User: The target is a hypervirulence associated TUDOR domain-containing protein from Cheoctovirus, possibly a single domain of it: MSKFKVGDTVIVEASYNESRWGGRKSWEDKVARVGRKYLYLHGDGRKAFDVETGVQKTEYSGSARTVWTPEDWRASQHRKAVAEAIP

The starting binder is this nanobody: QVQLVESGGGLVQAGGSLRLSCAASGRTLSDYTVGWFRQAPGKEREIVGAIRFSTGVAYYADSVRGRVTISRDYAQNTVYLQMNSLKPEDTAVYYCAAVEYVGHAISVNPGRYDYWGQGTQVTVSS

Folding the sequences together gives this model.
């Protein structure tokens, strides 16, 4: 079952290549369209994201962004912070 | 702590098949996403695909679409990469990596993976 609906706010995580350049690591966008396999965002309607994995369809994975629900993004960031704090 | 060991690499003729294994020890992979990455000479490390161990949900890079299958074996705590219709362009060192996952997203960034194997060489001759 898709966790994304048209109009939903999502968090876009920058690709590996983008994050290495020192730019934005993540930002908000909204779901513009949801197909059977891919969803598309308002910020750039030409980029397709797999509805099951959140991963952008691209020939080079270093250019792939990832979409997250806000809940999953927050949980991912909390887990990362806890892992980094362990002595 | 998770230790990962790849095996199954080698020399294969174009059009052939090869199965790589990634055996894990230290902890069960049940809470992990396991990714397969490769790095050809002079190129950056790139994801081949990844699997959420508990659910079997997998991601495959477009460059290998239709030629690769990732599977897992719970009893052996092992992930497999089956590669078919191999091309010389598939020549690379292949690595498995693991990261504890949250939610439904699959991590494709090598920088998000915490544990890495030493790699296994795959060479595809024409």

How does it sit on the target?

Reply: The model cannot place it reliably, so it has no dependable contacts. Every structure and binding verdict here comes from computation rather than measurement. Numbering is sequential along each chain, with no antibody scheme. All edits are to the binder, and each variant is compared with the parent, the best design so far.

User: What does Arg112 to Ala do, in the CDR3 loop?

Reply: Removing this long, positive side chain is predicted to be neutral. The binder still has no settled position, and the parent stays.

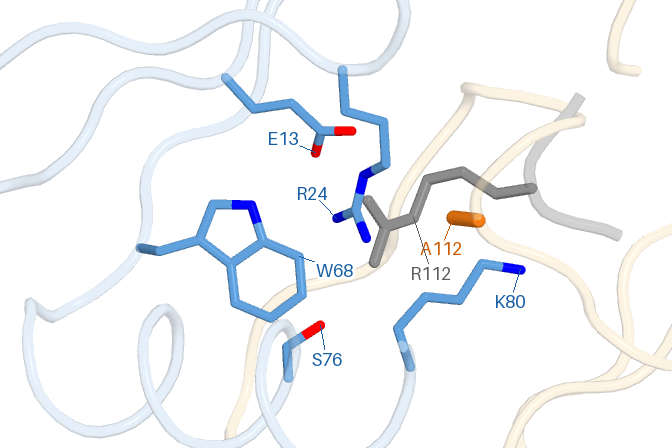
Arg112 to Ala near target Glu13, Trp68 and Lys80, with the old side chain gray, the new one orange and target residues blue. The close-ups each come from a single predicted structure, whose polar contacts are dashed; the text counts only contacts that most of the models share.

User: And Arg112 to Ala together with Val102 to Ser and Ala105 to Leu, all in CDR3?

Reply: This variant is predicted to bind worse and is dropped. Arg112 to Ala is neutral alone, which casts suspicion on the other edits, but there is no reliable pose to separate them.

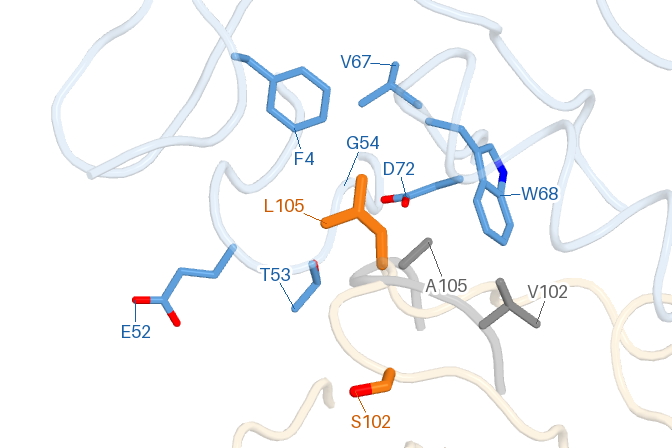
Ala105 to Leu and Val102 to Ser, with target Thr53, Val67, Trp68 and Asp72.

User: What about Ala58 to Gly and Tyr59 to Asp in CDR2, plus Arg112 to Phe?

Reply: The combination is computed to be unfavorable. It loosens the CDR2 backbone, adds a negative charge and moves aromatic bulk to CDR3, but with placement still uncertain, no single edit can be blamed.

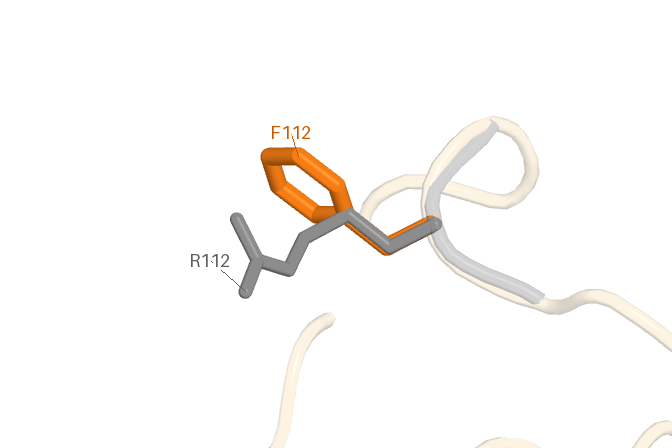
Arg112 to Phe, with the old binder overlaid on the new pose and no target residue close enough to draw.

User: Suppose CDR2 takes Val57 to Asn and Tyr59 to Leu, with Arg112 to His.

Reply: That is expected to be a weaker binder. Both variants lacking Tyr59 fare poorly, though each has other edits and neither offers trustworthy contacts.

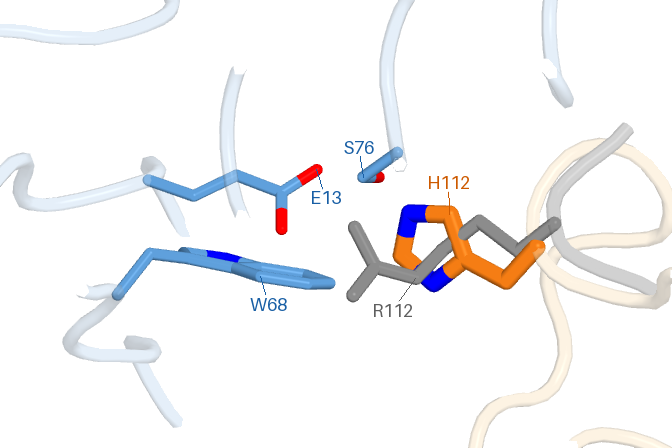
Arg112 to His near target Glu13, Trp68 and Ser76, with the old binder overlaid on the new pose.

User: How does Asn109 to Gly fare, in CDR3?

Reply: The prediction is essentially unchanged. Trading a polar side chain for flexibility leaves the binder unsettled, and the edit is not kept.

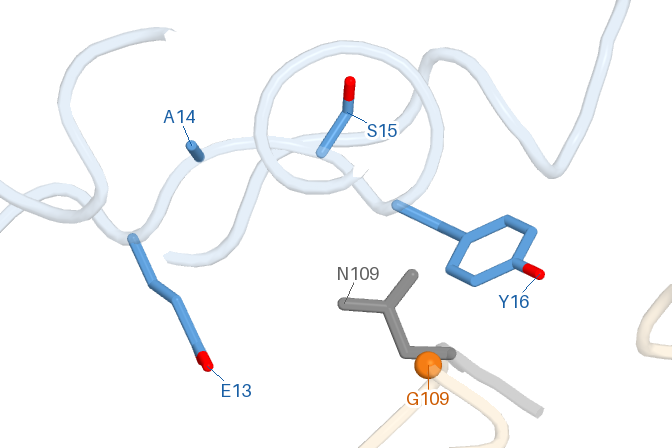
Asn109 to Gly beside target Glu13, Ala14, Ser15 and Tyr16.

User: And Ile106 to Asn, in the same loop?

Reply: It is predicted to be deleterious, so Ile106 stays. A useful hydrophobic surface may be lost, but there is no firm pose to confirm that.

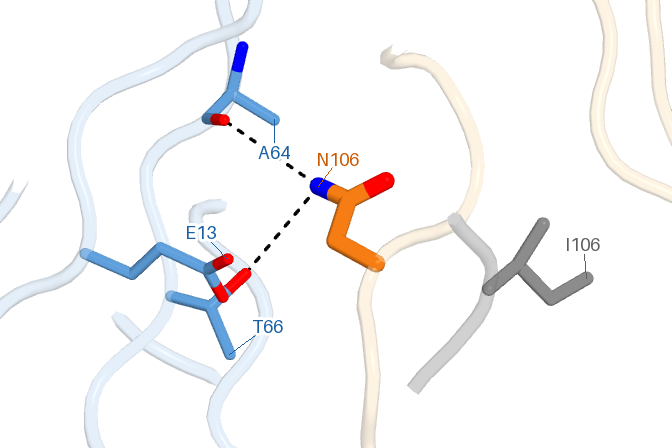
Ile106 to Asn near target Glu13, Ala64 and Thr66, with the old binder overlaid on the new pose.

User: Next door, what does Ala105 to Thr do?

Reply: The modelled interface improves, and this variant becomes the parent. The binder now has a defined position, with Thr105 resting against target Thr66 and Trp68 and hydrogen bonding to the backbone of Val67. Threonine offers a methyl and a hydroxyl in a compact side chain, which probably suits a strand presenting both nonpolar surface and exposed backbone.

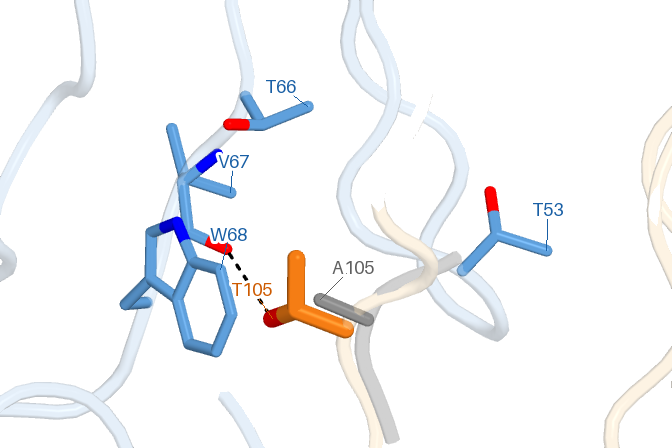
Ala105 to Thr with target Thr66, Val67 and Trp68.

User: In this parent, CDR3's Gly103 only grazes target Asp72. What about Gly103 to Lys?

Reply: It is predicted to bind far worse, and the reliable pose disappears. Lysine could in principle pair with aspartate, but the loop may need glycine's small size or backbone freedom here.

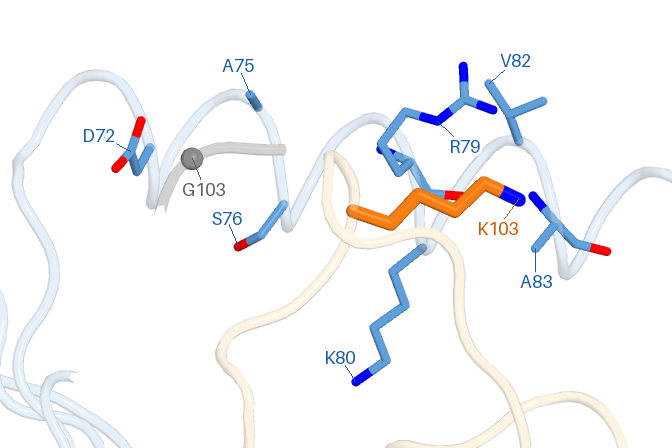
Gly103 to Lys overlaid on the parent's pose, near target Asp72, Ser76 and Arg79.

User: Thr105 touches target Thr66, Val67 and Trp68. What happens with Thr105 to Trp?

Reply: The modelled interface deteriorates sharply, leaving no dependable placement. Tryptophan lacks the hydroxyl and is probably too bulky. Since alanine gives no firm pose either, the site seems to want both compactness and a hydrogen bonding group.

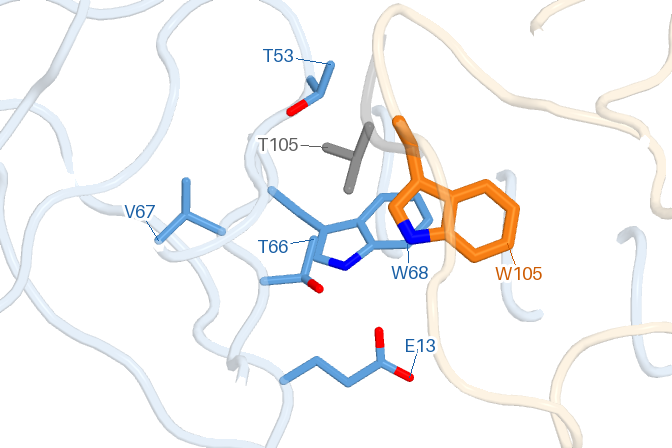
Thr105 to Trp with target Thr53, Thr66, Val67 and Trp68.

User: Consider Glu100 to Pro, Gly111 to Asn and Arg112 to Asn, all in CDR3. Glu100 forms a salt bridge with target Arg79, and Gly111 has no lasting contact. Arg112 pairs with target Glu13, lies against Trp68 and hydrogen bonds to Gln77.

Reply: Together they are computed to be favorable, and all pass into the new parent. Pro100 still touches target Arg79, and Asn111 brushes Tyr16. Asn112 hydrogen bonds to target Glu13 and Lys80 and, through its backbone, to Arg79. The salt bridges go, as does Thr105's contact with target Thr66. A stiffer loop and new hydrogen bonds may compensate, but the credit belongs to the set.

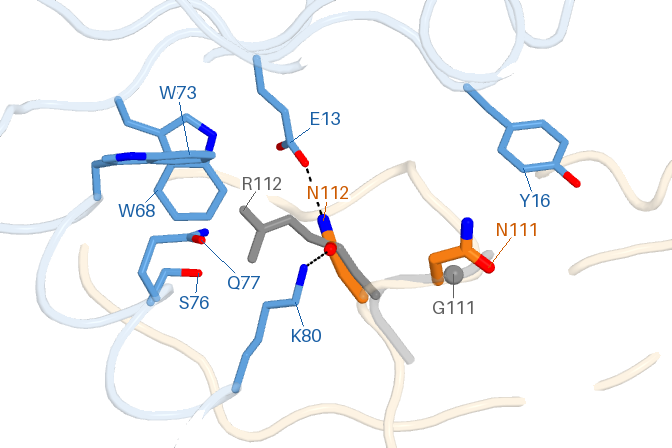
Arg112 to Asn and Gly111 to Asn, with target Glu13, Tyr16, Trp68 and Lys80.

User: Given that light touch on target Tyr16, what does Asn111 to Ser do?

Reply: It is predicted to be neutral, so Asn111 stays. Ser111 has no steady partner, while binder Val57 meets target Glu52 and binder Asn109 hydrogen bonds to target Glu13 and the Ala14 backbone. The asparagine side chain at 111 seems dispensable.

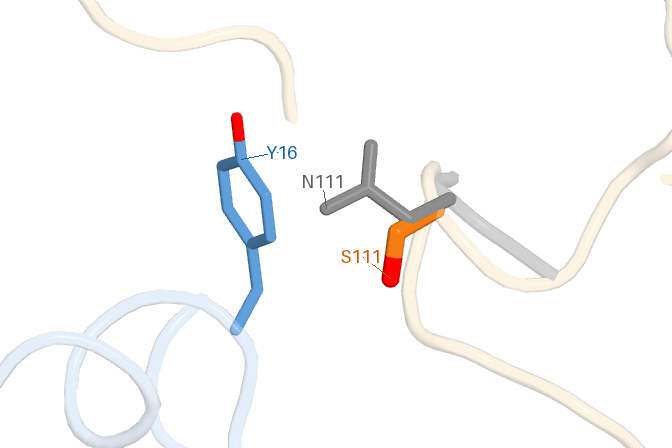
Asn111 to Ser beside target Tyr16.

User: Ser107, in CDR3, just reaches target Trp68. How about Ser107 to Arg?

Reply: This is expected to be a stronger binder and becomes the parent. Arg107 forms a salt bridge with target Glu13, lies against Trp68 and hydrogen bonds to Ser76. An acid beside an aromatic ring suits arginine's flat, charged tip, and Arg107 appears to fill the place Arg112 once held. Binder Thr105 gains contact with target Gly54 and Thr66, although Val102 loses target Asp72 and Asn112 loses its hydrogen bond to target Lys80.

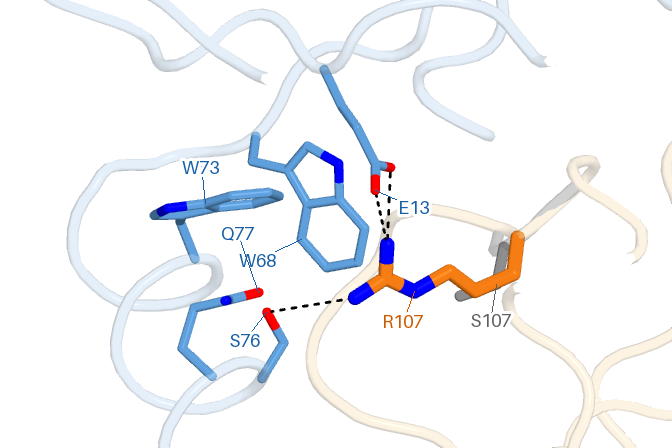
Ser107 to Arg with target Glu13, Trp68 and Ser76.

User: Asn109 now rests against target Tyr16. What does Asn109 to Gly do in this parent?

Reply: Here it is predicted to be strongly deleterious. Gly109 only skims target Tyr16, and Thr105 loses target Gly54. The same edit is neutral in the unsettled starting design, so Asn109 probably matters once the loop is seated, by covering the ring or holding the loop's shape.

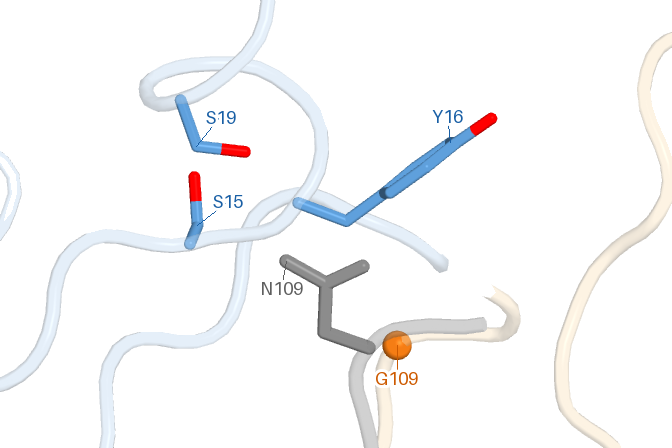
Asn109 to Gly with target Ser15, Tyr16 and Ser19.

User: What about Arg52 to Gln and Tyr59 to Trp in CDR2, with Asn109 to Asp? Binder Arg52 has no consistent partner, Tyr59 touches target Val55, and Asn109 touches target Tyr16.

Reply: The variant is expected to be a much weaker binder. Gln52 finds no partner, Trp59 reaches target Thr53 as well as Val55, and Asp109 stays against Tyr16. Binder Asp31 gains a salt bridge with target Arg79, while Thr105 again loses target Gly54. These contacts do not explain so large a drop. Placing a negative charge against the tyrosine may be costly, but that edit is not isolated.

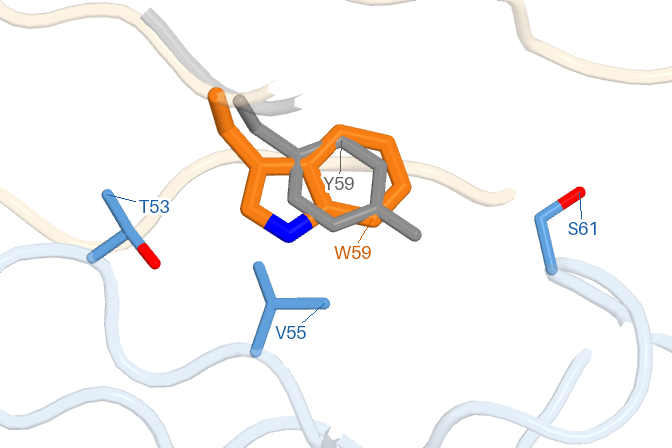
Tyr59 to Trp with target Thr53, Val55 and Ser61.

User: CDR3's Val102 sits against the target helix at Ala75, Ser76 and Arg79. And Val102 to Ile?

Reply: It is predicted to bind about equally well, and valine stays. Ile102 touches the same residues, so the extra carbon apparently fits without adding anything useful.

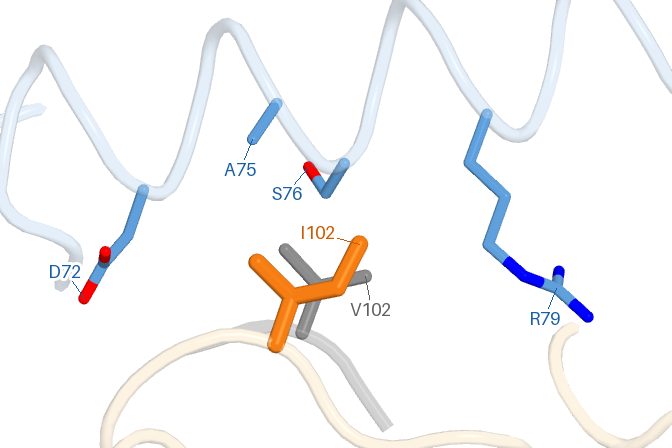
Val102 to Ile with target Ala75, Ser76 and Arg79.

User: Gly103 still lightly touches target Asp72. What about Gly103 to Glu?

Reply: That is computed to be highly unfavorable, with no reliable pose left. Repulsion from target Asp72 could contribute, but lysine does as badly with the opposite charge, so crowding or backbone strain is the likelier shared cause.

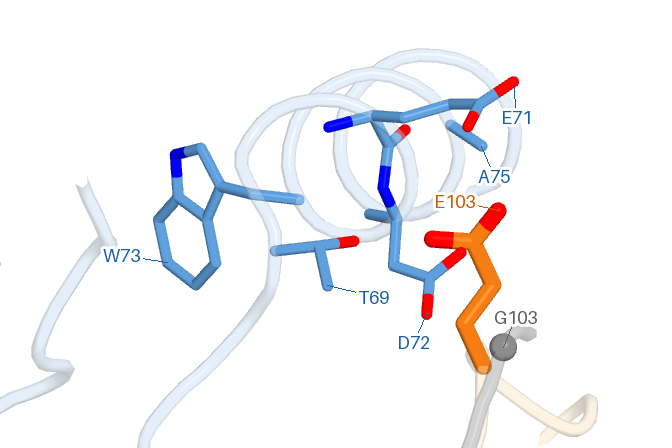
Gly103 to Glu overlaid on the parent's pose, near target Glu71, Asp72 and Trp73.

User: Pro110, in CDR3, leans on target Tyr16. How does Pro110 to Gly fare?

Reply: The modelled interface neither improves nor deteriorates appreciably, and the parent stands. Gly110 has no lasting target contact, suggesting that proline's touch on Tyr16 matters less than that of Asn109.

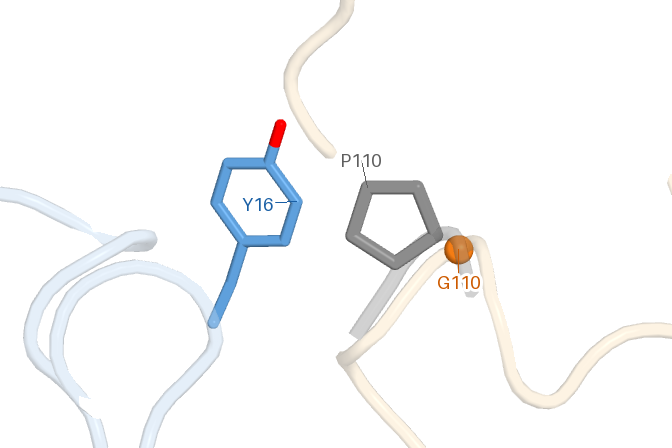
Pro110 to Gly beside target Tyr16.

User: Asp114, late in CDR3, has no steady target contact. What does Asp114 to Val do?

Reply: It is predicted to be beneficial and is carried forward. Val114 nestles against target Ala83 and Glu84. Binder Val99 also gains contact with target Lys80, Pro100 with Ala83, and the framework's Gln1 with Ile86. Replacing an acid near target Glu84 with a nonpolar group plausibly removes repulsion and lets the binder lie closer along the helix.

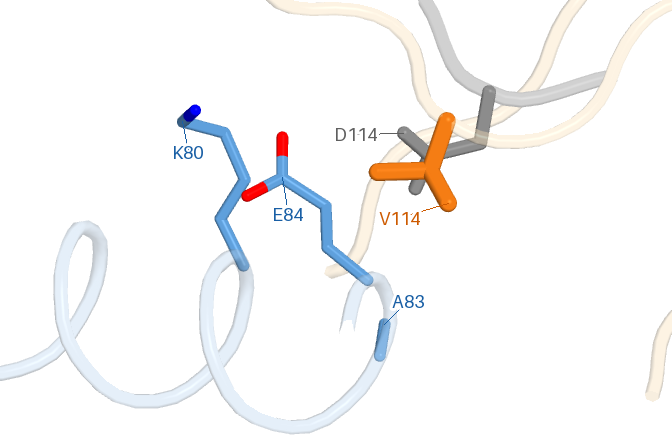
Asp114 to Val with target Lys80, Ala83 and Glu84.

User: Gly103 now skims target Lys3 and Asp72. What about Gly103 to Val?

Reply: It is predicted to bind worse, so glycine stays. Val103 touches target Lys3, and binder His104 gains contact with target Glu52 and a hydrogen bond to the Val51 backbone. The added contacts do not account for the loss. As with lysine and glutamate, a side chain here probably disturbs the loop, though less severely.

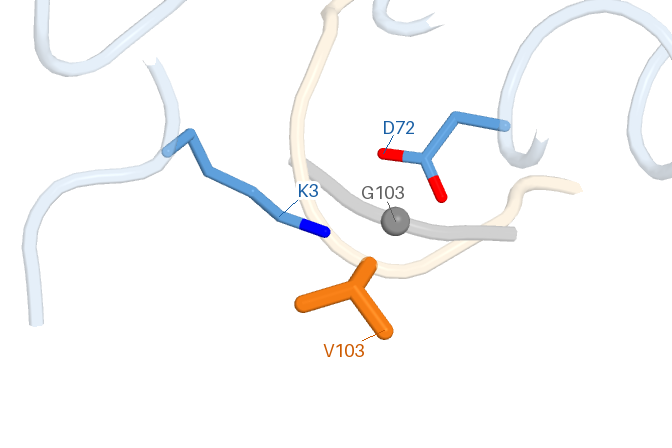
Gly103 to Val with target Lys3 and Asp72.

User: Which design is best overall?

Reply: The one carrying Glu100 to Pro, Ala105 to Thr, Ser107 to Arg, Gly111 to Asn, Arg112 to Asn and Asp114 to Val. It has a confidently modelled interface and is predicted to bind far better than the start.

Its sequence is: QVQLVESGGGLVQAGGSLRLSCAASGRTLSDYTVGWFRQAPGKEREIVGAIRFSTGVAYYADSVRGRVTISRDYAQNTVYLQMNSLKPEDTAVYYCAAVPYVGHTIRVNPNNYVYWGQGTQVTVSS

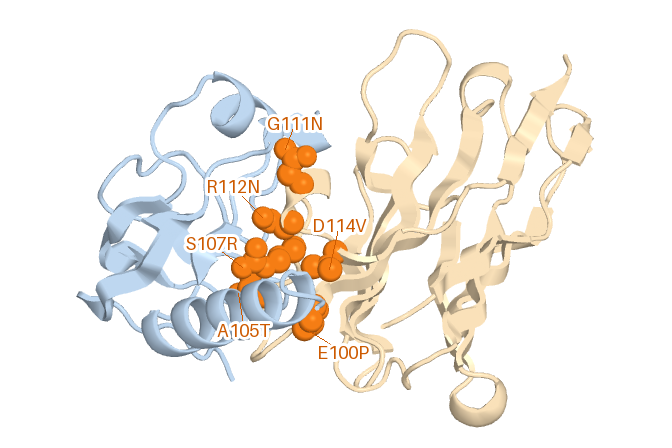
The whole final complex, with the target pale blue, the binder pale orange and side chains that differ from the start as orange spheres.

User: So what does this target want from a binder?

Reply: The predictions favor an interface carried mainly by CDR3. At binder position 105 they favor compact threonine, bonding to the backbone of target Val67 beside Thr66 and Trp68. At 107 they favor arginine, pairing with target Glu13 and lying against Trp68, even though the final model puts it near the like charge of Lys80. Binder Asn109 is worth keeping against target Tyr16, as is Ile106, which finally meets target Thr53.

Along the target helix from Ala75 to Glu84, they favor modest nonpolar side chains: valine at 114, and valine or isoleucine at 102. Binder Pro100 and Asn112 fit here too, though they are supported only as a set with Asn111. Positions 110 and 111 look tolerant. Outside CDR3, binder Tyr59 touches target Val55, and framework Glu44 and Asp62 pair with target Arg20 and Lys57, but none is tested alone.

The predictions argue against replacing Gly103, putting bulk at 105, stripping the side chain from 109, making 106 polar, or leaving an acid at 114 near target Glu84.